The target is a group 2 family glycosyl transferase from Psychrobacter.

Target sequence: MAKIIHDEFNCIDRIALTDDPVSDFSVVMQGIQLDCRLNQKVKNDYLIVTPNGAVDRTKVELPAFARWNWHGIFNSNILAISDPTLHFDQNIPIGWFAGTKYQNVAAFVADVVVKVASLLDIPPNKIVFWGSSAGGFASISLASEIDGACFVSANGQTDILNYYAGHIEHFRRVFDPNFSAESLASKYPEKWSAITALQNSYDAMKSTHGVIVQNIVDAKHYNEHYIPFCNHFHLPIEGGSVEKLNLHSLLFSHEKGHGPEPAEIAKQVVEEYLPKLLGENK

Starting binder sequence: MKYSKEGLKINIRNTNKNLGTIKRNGKKLSLEIPVKGKLIDIEVDLEGVSEEKVKEALKEVEEYFKDESEEDRKAAKKYLKAAGVLILSFLKSR

Modelled complex:
């Protein structure tokens, strides 16, 4: 009988990996629970970390793992991560890996990711966070916690205040029910804005970099998330680069609108952008 | 449909494609926008086109879809608005 092991660790230093091709574990510390799925079916010298997007809590029990089986597209190890913010409420569908005003979920998740990468002999500058929608937001914000880490954000939110009112209200209530969303975003801008999180990493002299990928037909995200991100960092909205930041924009058109990036776009990112981000195949 | 005036070319043709590319080559911007079995292929030359002509041409493209279903007309309008934002931003960069 094959053994399926799900380990729980209460200290980051105690994290240990198995030889199983796919294994699940949790890290539970300081009131934060991070659930992980490590896929080692394809090994490489970089690590793709996949934060989840929205979860229909009426249909899906946590943990929620996005892209955990995309090893053929990514050609790499995958660490799928389930948003710890979702554990703070039984019904919240989107938490952006932001936590609450009391829990710094992003910093905790980043520390776990760095530890897992080190156990795989992967340095921080070869960690790539990759997600869409809320996972795209999280990819930017989590990469911003790690000097040299990379992000791929596809059709992602970049500012929580620009999302749908119902999701903002639910997140506000979980984050701090005593204050308005606008007040909380002002007081905790790095938790409410991926743009601010990335800017803070640059102000802190980190070299976090990546590619923002957007479907122009996904009008809300194109207009209210992608364009503000590009304008802030002086990225060409038609696609291009800010070379000194190793920061890139990729725009495409797909009639399905909002959702995960098409396989062809994911392949283009792996083949064209990852070498630029990782410094591989110089 | 073919439209060609003052640094702006638009070609609408039947397609099975559901993915379009967007590329800039110097002072030219190329957009492929799939809409329900049609591909709207737009080329913009920075040196030859005005904001007024872009808005006029996009209205003509929208009119091309007038006899389509309500869902397809709404999709075309939505996509052309997004394309308009991109093209106008491109023109401001000149």
């Amino acid at each position: 009988m094959a053994k399926i092991i799900h380990d729980e660790f209460n200290c980051i230093d105690r994290i240990a990996l198995t030889d199983d091709p796919v294994s699940d574990f949790s890290v539970v510390m300081q009131g934060i629970q991070l659930d992980c799925r490590l896929n080692q079916k394809v090994k490489n010298d970089y690590l793709i970390v996949t934060p989840n997007g929205a979860v229909d809590r009426t249909k899906v029990e946590l943990p929620a793992f996005a892209r955990w089986n995309w090893h053929g597209i990514f050609n790499s190890n995958i660490l799928a991560i389930s948003d710890p913010t979702l554990h703070f409420d039984q019904n919240i569908p989107i938490g952006w890996f932001a936590g609450t005003k009391y829990q710094n979920v992003a910093a905790f998740v980043a520390d776990v990711v760095v530890k897992v990468a080190s156990l795989l002999d992967i340095p921080p500058n070869k960690i790539v966070f990759w997600g869409s929608s809320a996972g795209g937001f999280a990819s930017i914000s989590l990469a911003s916690e790690i000097d040299g880490a990379c992000f791929v954000s596809a059709n992602g939110q970049t500012d929580i205040l620009n999302y749908y009112a119902g999701h903002i209200e639910h997140f506000r209530r979980v984050f701090d029910p005593n204050f308005s969303a606008e007040s909380l975003a002002s007081k905790y801008p790095e938790k409410w804005s991926a743009i601010t999180a990335l800017q803070n990493s640059y102000d802190a002299m980190k070299s976090t970099h990546g590619v923002i990928v957007q479907n122009i037909v996904d009008a809300k995200h194109y207009n209210e998330h992608y364009i503000p991100f590009c304008n802030h960092f002086h990225l060409p909205i038609e696609g291009g680069s800010v070379e000194k930041l190793n920061l890139h924009s990729l725009l495409f058109s797909h009639e399905k609108g909002h959702g995960p990036e098409p396989a062809e776009i994911a392949k283009q990112v792996v083949e064209e952008y990852l070498p630029k981000l990782l410094g591989e195949n110089k | 449909m073919k439209y060609s005036k003052e640094g702006l070319k638009i070609n609408i043709r039947n397609t099975n494609k559901n993915l379009g590319t967007i590329k800039r080559n110097g002072k030219k911007l190329s957009l492929e926008i799939p809409v329900k079995g049609k591909l709207i292929d737009i080329e913009v030359d920075l040196e030859g086109v005005s904001e007024e002509k872009v808005k006029e041409a996009l209205k003509e493209v929208e009119e091309y879809f007038k006899d389509e279903s309500e869902e397809d007309r709404k999709a075309a309008k939505k996509y052309l608005k997004a394309a308009g934002v991109l093209i106008l931003s491109f023109l401001k960069s000149r």

All structures and binding outcomes described here are computational predictions, and none has been measured.

The first mutant is L19H + V85S. The binder's loop residue L19 rests against target F252, H254, E264 and I265, while V85, in helix 2, meets target Y222. This mutant is predicted to bind worse than the starting design, which remains the current lead. H19 keeps only H254, and S85 has no stable partner. Both mutations trade a hydrophobic side chain for a polar one, so either could be responsible.

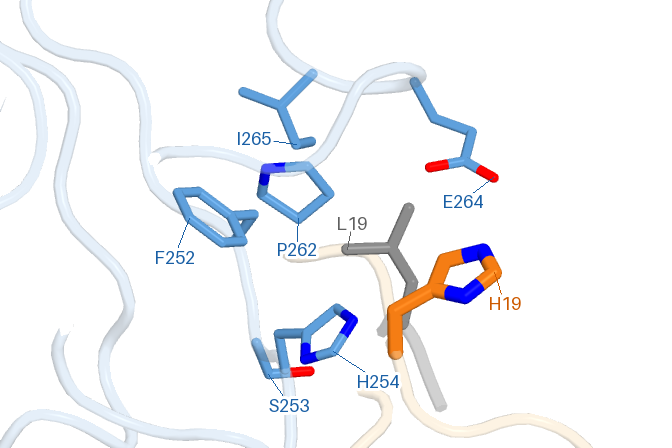
L19H beside target F252, H254, E264 and I265, with the old side chain gray, the new one orange and target residues blue. In every panel, a dashed line is a polar contact in that particular model; the text goes by what most predictions agree on, which may be fewer bonds.

In N18D + Y79Q, loop residue N18 starts out touching target H254 and E255, and Y79, in helix 2, touches target V217. Both hydrogen-bond to the E255 backbone. Predicted binding is essentially unchanged, and neither mutation is kept. Both bonds disappear, but Q79 holds on to V217 and hydrogen-bonds to target S253, which may compensate.

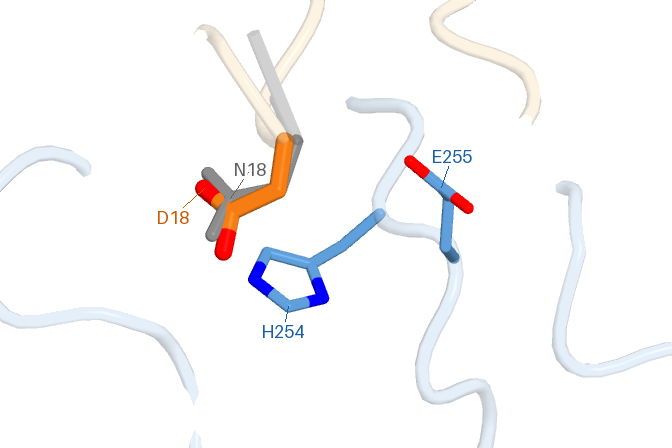
N18D near target H254 and E255.

Y79M + F90W replaces the same tyrosine along with F90, a helix 2 residue that grazes target E238. The pair is predicted to bind more tightly and becomes the current lead. M79 gives up the tyrosine's hydrogen bond but lies against target V217, H254 and E255, perhaps because a flexible chain follows the surface more closely. W90 contacts E238 and hydrogen-bonds to it, which a phenylalanine ring cannot do. This comparison does not separate the two contributions.

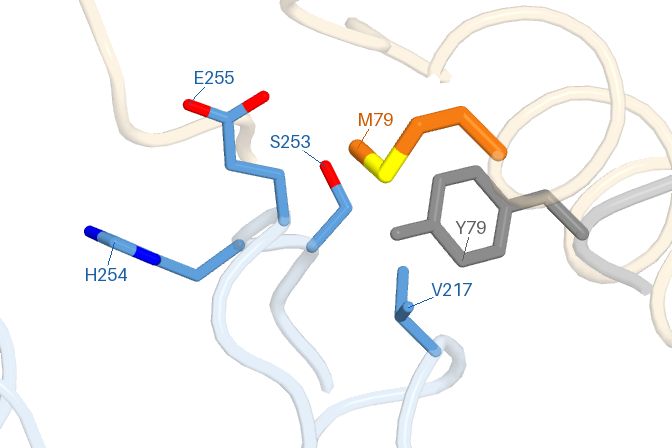
Y79M with target V217, S253, H254 and E255.

Y3F + K27E alters binder positions in strand 1 and a loop, neither in steady contact with the target. Predicted binding stays about the same, and the current lead stands. The new residues also make no lasting contact, which probably explains the indifference, although the hydrogen bond from W90 to target E238 is lost.

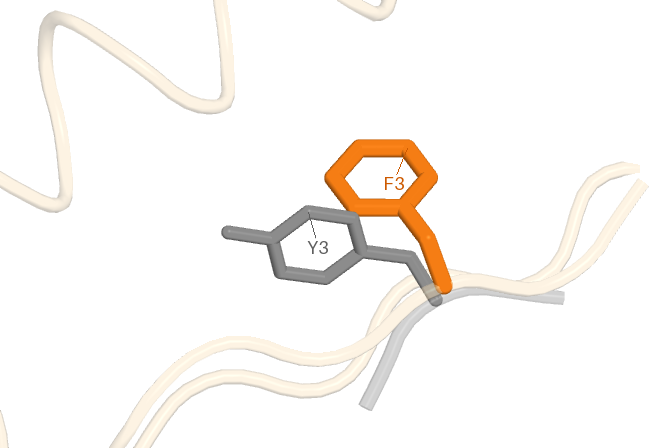
Y3F, with no target residue near enough to draw.

L29Y + K78F puts aromatic rings in place of L29, which meets target E238 from strand 4, and K78, which meets target V217 from helix 2. Predicted binding is sharply reduced. Both rings keep those partners, but elsewhere R24 stops packing against E238, W90 loses its hydrogen bond, and A82 parts from target I216. The added bulk may unsettle neighboring contacts, or the lysine's charge may be missed.

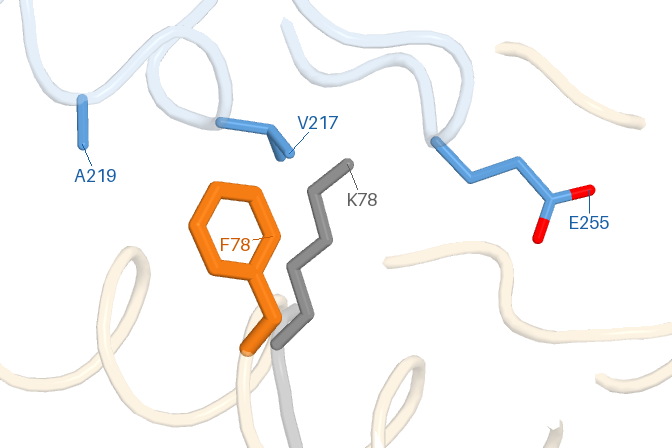
K78F alongside target V217, A219 and E255.

K36Y + K78M changes K78 again, together with loop residue K36, which only brushes target E255. This mutant is predicted to bind far more weakly. Y36 makes a backbone hydrogen bond to E255, but M78 leaves target V217 for a glancing contact with A219, and binder A82 loses V217 too. Removing two positive charges near an acidic target residue is a plausible cause.

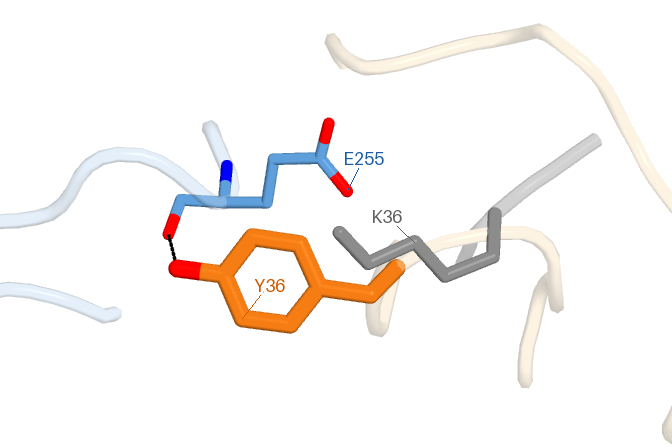
K36Y next to target E255.

L19K + E32T puts a charge where L19 meets target F252, H254, E264 and I265, and replaces E32 of strand 4, which has a backbone hydrogen bond to target S253. It is predicted to bind much worse. T32 preserves that bond, while K19 forms a salt bridge with E264 and abandons the other three partners. The ion pair apparently cannot repay the lost hydrophobic packing, though T32 may share the blame.

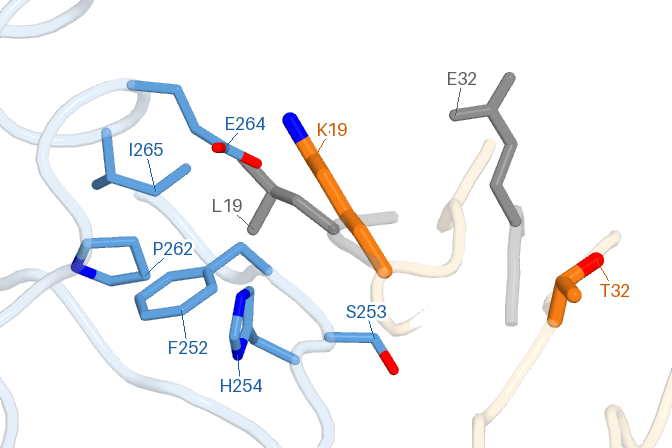
L19K + E32T among target F252, S253, H254, E264 and I265.

In P34S + A82M, the strand 4 proline has only marginal contact with target S253, and the helix 2 alanine sits against target I216 and V217. Predicted binding falls steeply. S34 remains peripheral, while M82 keeps I216 and exchanges V217 for target A219 and Y222. The longer side chain may prop the helix away from the target, or losing proline may loosen the strand.

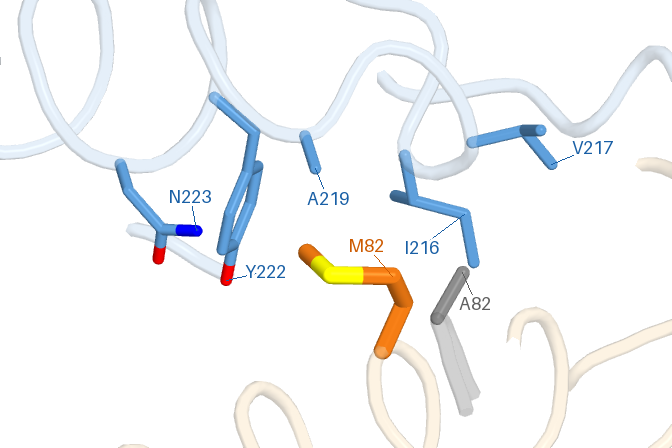
A82M with target I216, V217, A219 and Y222.

The single mutation K36F replaces the loop lysine at the edge of target E255. The mutant is predicted to bind much more weakly. F36 touches E255 just as lightly, so the contacts do not explain the drop. A lost long-range attraction between lysine and glutamate would fit both this result and the mutant containing K36Y.

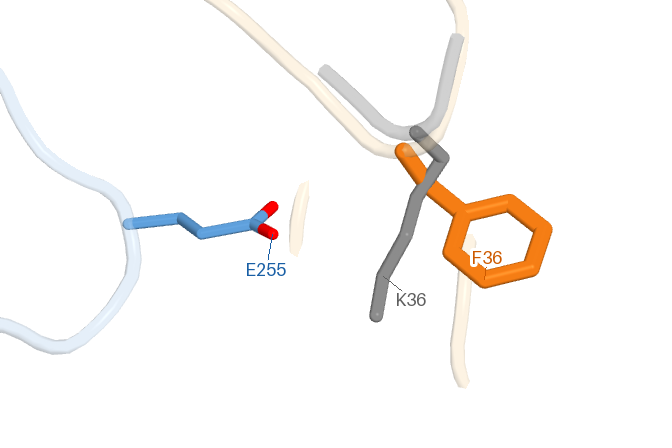
K36F beside target E255.

I33S + K78H changes a strand 4 isoleucine that skims target I216 and S253, and the helix 2 lysine on target V217. Predicted binding is greatly reduced. H78 finds no stable partner, S33 merely grazes S253, and binder E32 loses its backbone bond to S253. Serine may support the strand poorly, adding to any cost of removing the lysine.

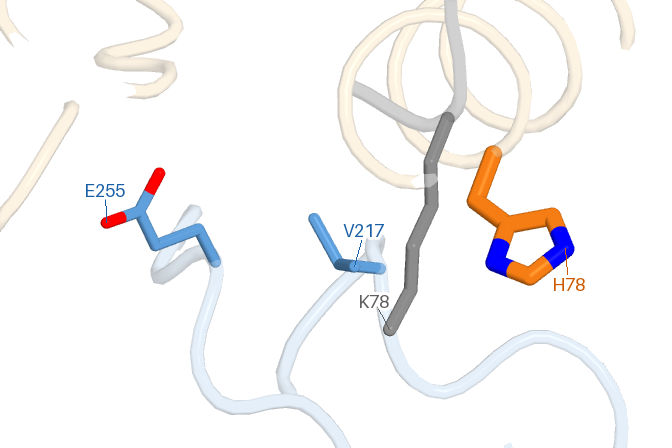
K78H near target V217 and E255.

M79Y restores the original tyrosine where methionine contacts target V217, H254 and E255, leaving W90 in place. The reversion is predicted to bind worse. Y79 regains its hydrogen bond to the E255 backbone but loses H254, and binder K78 and A82 both lose V217. Methionine thus contributes in its own right, probably because close packing along helix 2 outweighs one hydrogen bond.

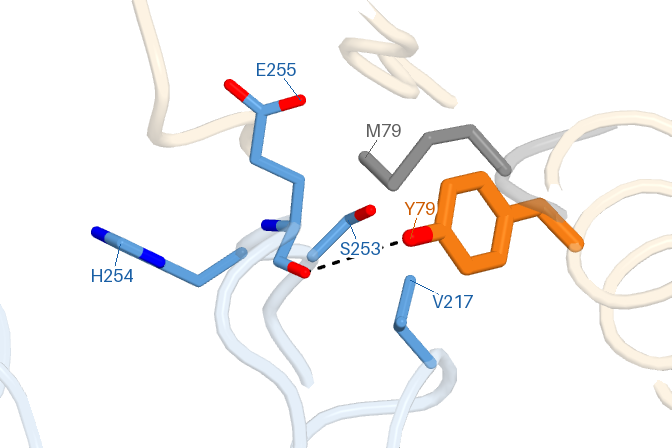
M79Y with target V217, S253, H254 and E255.

N18F enlarges a loop residue that, in the current lead, only skirts target S253 and H254. Predicted binding is about the same, so N18 stays. The ring makes the same faint contacts, suggesting that extra hydrophobic surface has little to settle against here.

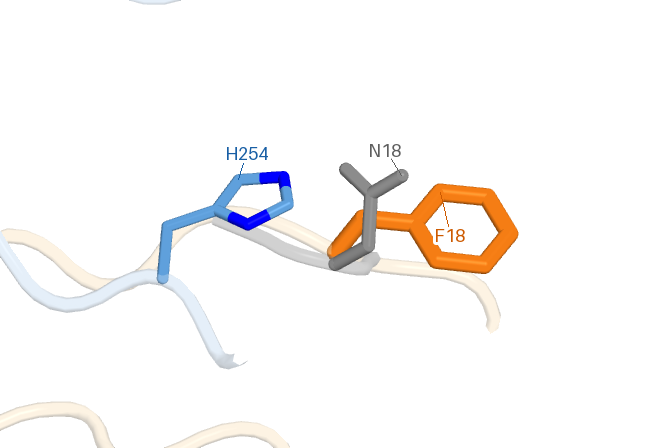
N18F next to target H254.

L19M + K78L replaces the loop leucine on target F252, H254, E264 and I265, and the helix 2 lysine on target V217. The result is predicted to bind far worse. M19 retains only H254 and I265, L78 shifts to target A219, and binder M79 loses target E255. Hydrophobic character alone seems insufficient, although the cost cannot be divided between the sites.

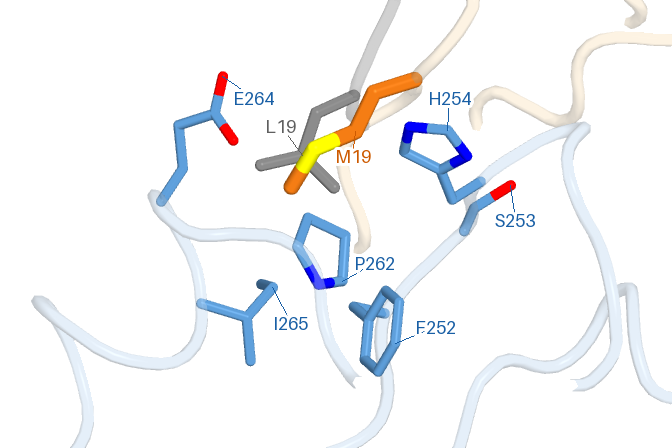
L19M among target F252, H254, E264 and I265.

L19V shortens that same leucine without any accompanying mutation. Predicted binding is improved, and V19 joins M79 and W90 in the current lead. Valine keeps all of leucine's partners and adds target P262. Its compact, branched shape appears to suit this largely nonpolar patch, where histidine, lysine and methionine each lose target F252.

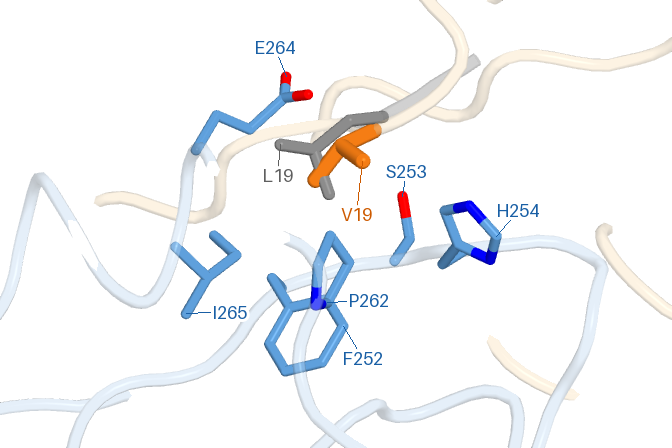
L19V with target F252, H254, P262, E264 and I265.

P34I + A83P removes the strand 4 proline that brushes target S253 and introduces one in helix 2, where A83 lightly touches target I216. This mutant is predicted to bind more weakly than the current lead. I34 stays marginal and P83 settles against I216, but V19 loses target H254, and K36 loses a salt bridge it makes to target E255 in the current lead. Proline lacks the backbone NH that helices use for hydrogen bonding, so distortion of helix 2 is one possible cause.

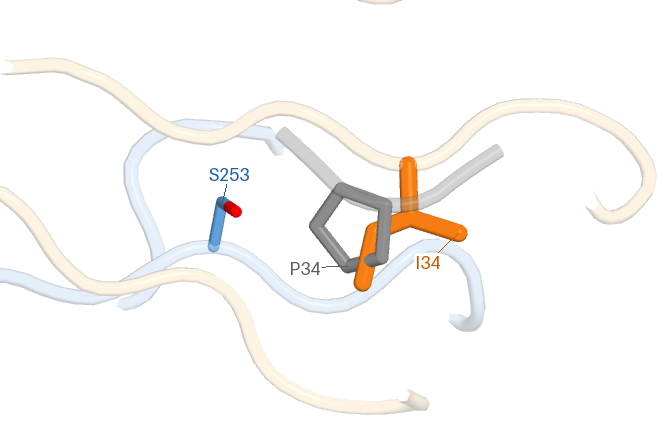
P34I beside target S253.

I33L + A75V alters two lightly engaged residues: I33 in strand 4, near target I216 and S253, and A75 in helix 2, near target E255. The mutant is predicted to bind better and becomes the current lead. L33 remains a faint contact, whereas V75 now presses against E255, and M79 also reaches S253. Valine may fill a small gap, but neither mutation is tested alone.

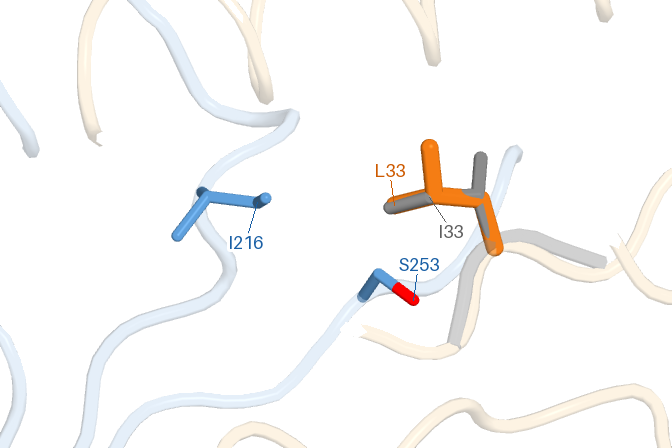
I33L near target I216 and S253.

The best design overall carries L19V + I33L + A75V + Y79M + F90W. It is predicted to bind far better than the starting design, and its interface is modelled with confidence.

Final binder sequence: MKYSKEGLKINIRNTNKNVGTIKRNGKKLSLELPVKGKLIDIEVDLEGVSEEKVKEALKEVEEYFKDESEEDRKVAKKMLKAAGVLILSWLKSR

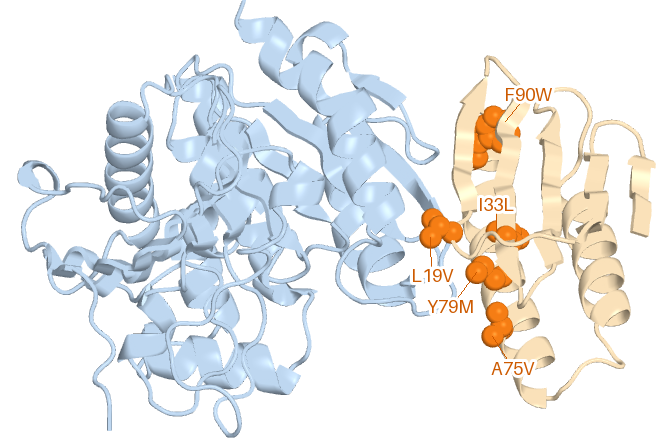
The final complex, with the target pale blue, the binder pale orange and side chains that differ from the start as orange spheres.

For this target, the predictions favor a binder that pairs backbone to backbone with target S253 through G20 and surrounds that bond with close hydrophobic packing. Binder position 19 does best with a compact, branched side chain against target F252, H254, P262 and I265, while I22 covers target I216, L251 and F252. Along helix 2, the favored arrangement is a flexible methionine at 79, a small residue at 82 against target I216 and V217, and aliphatic residues at 75, 85 and 86 against target E255, Y222 and L251, respectively.

The target's acidic loop residues are met by positive charges and hydrogen-bond donors: binder R24 and W90 at E238, and binder K36 and K78 around E255. The predictions argue for keeping both lysines, most directly K36, since K78 is only ever replaced alongside another mutation. With the same caution about paired mutations, they disfavor polar or long side chains at 19, bulk at 82 and proline within helix 2. An added hydrogen bond or salt bridge is not expected to help if it costs good packing.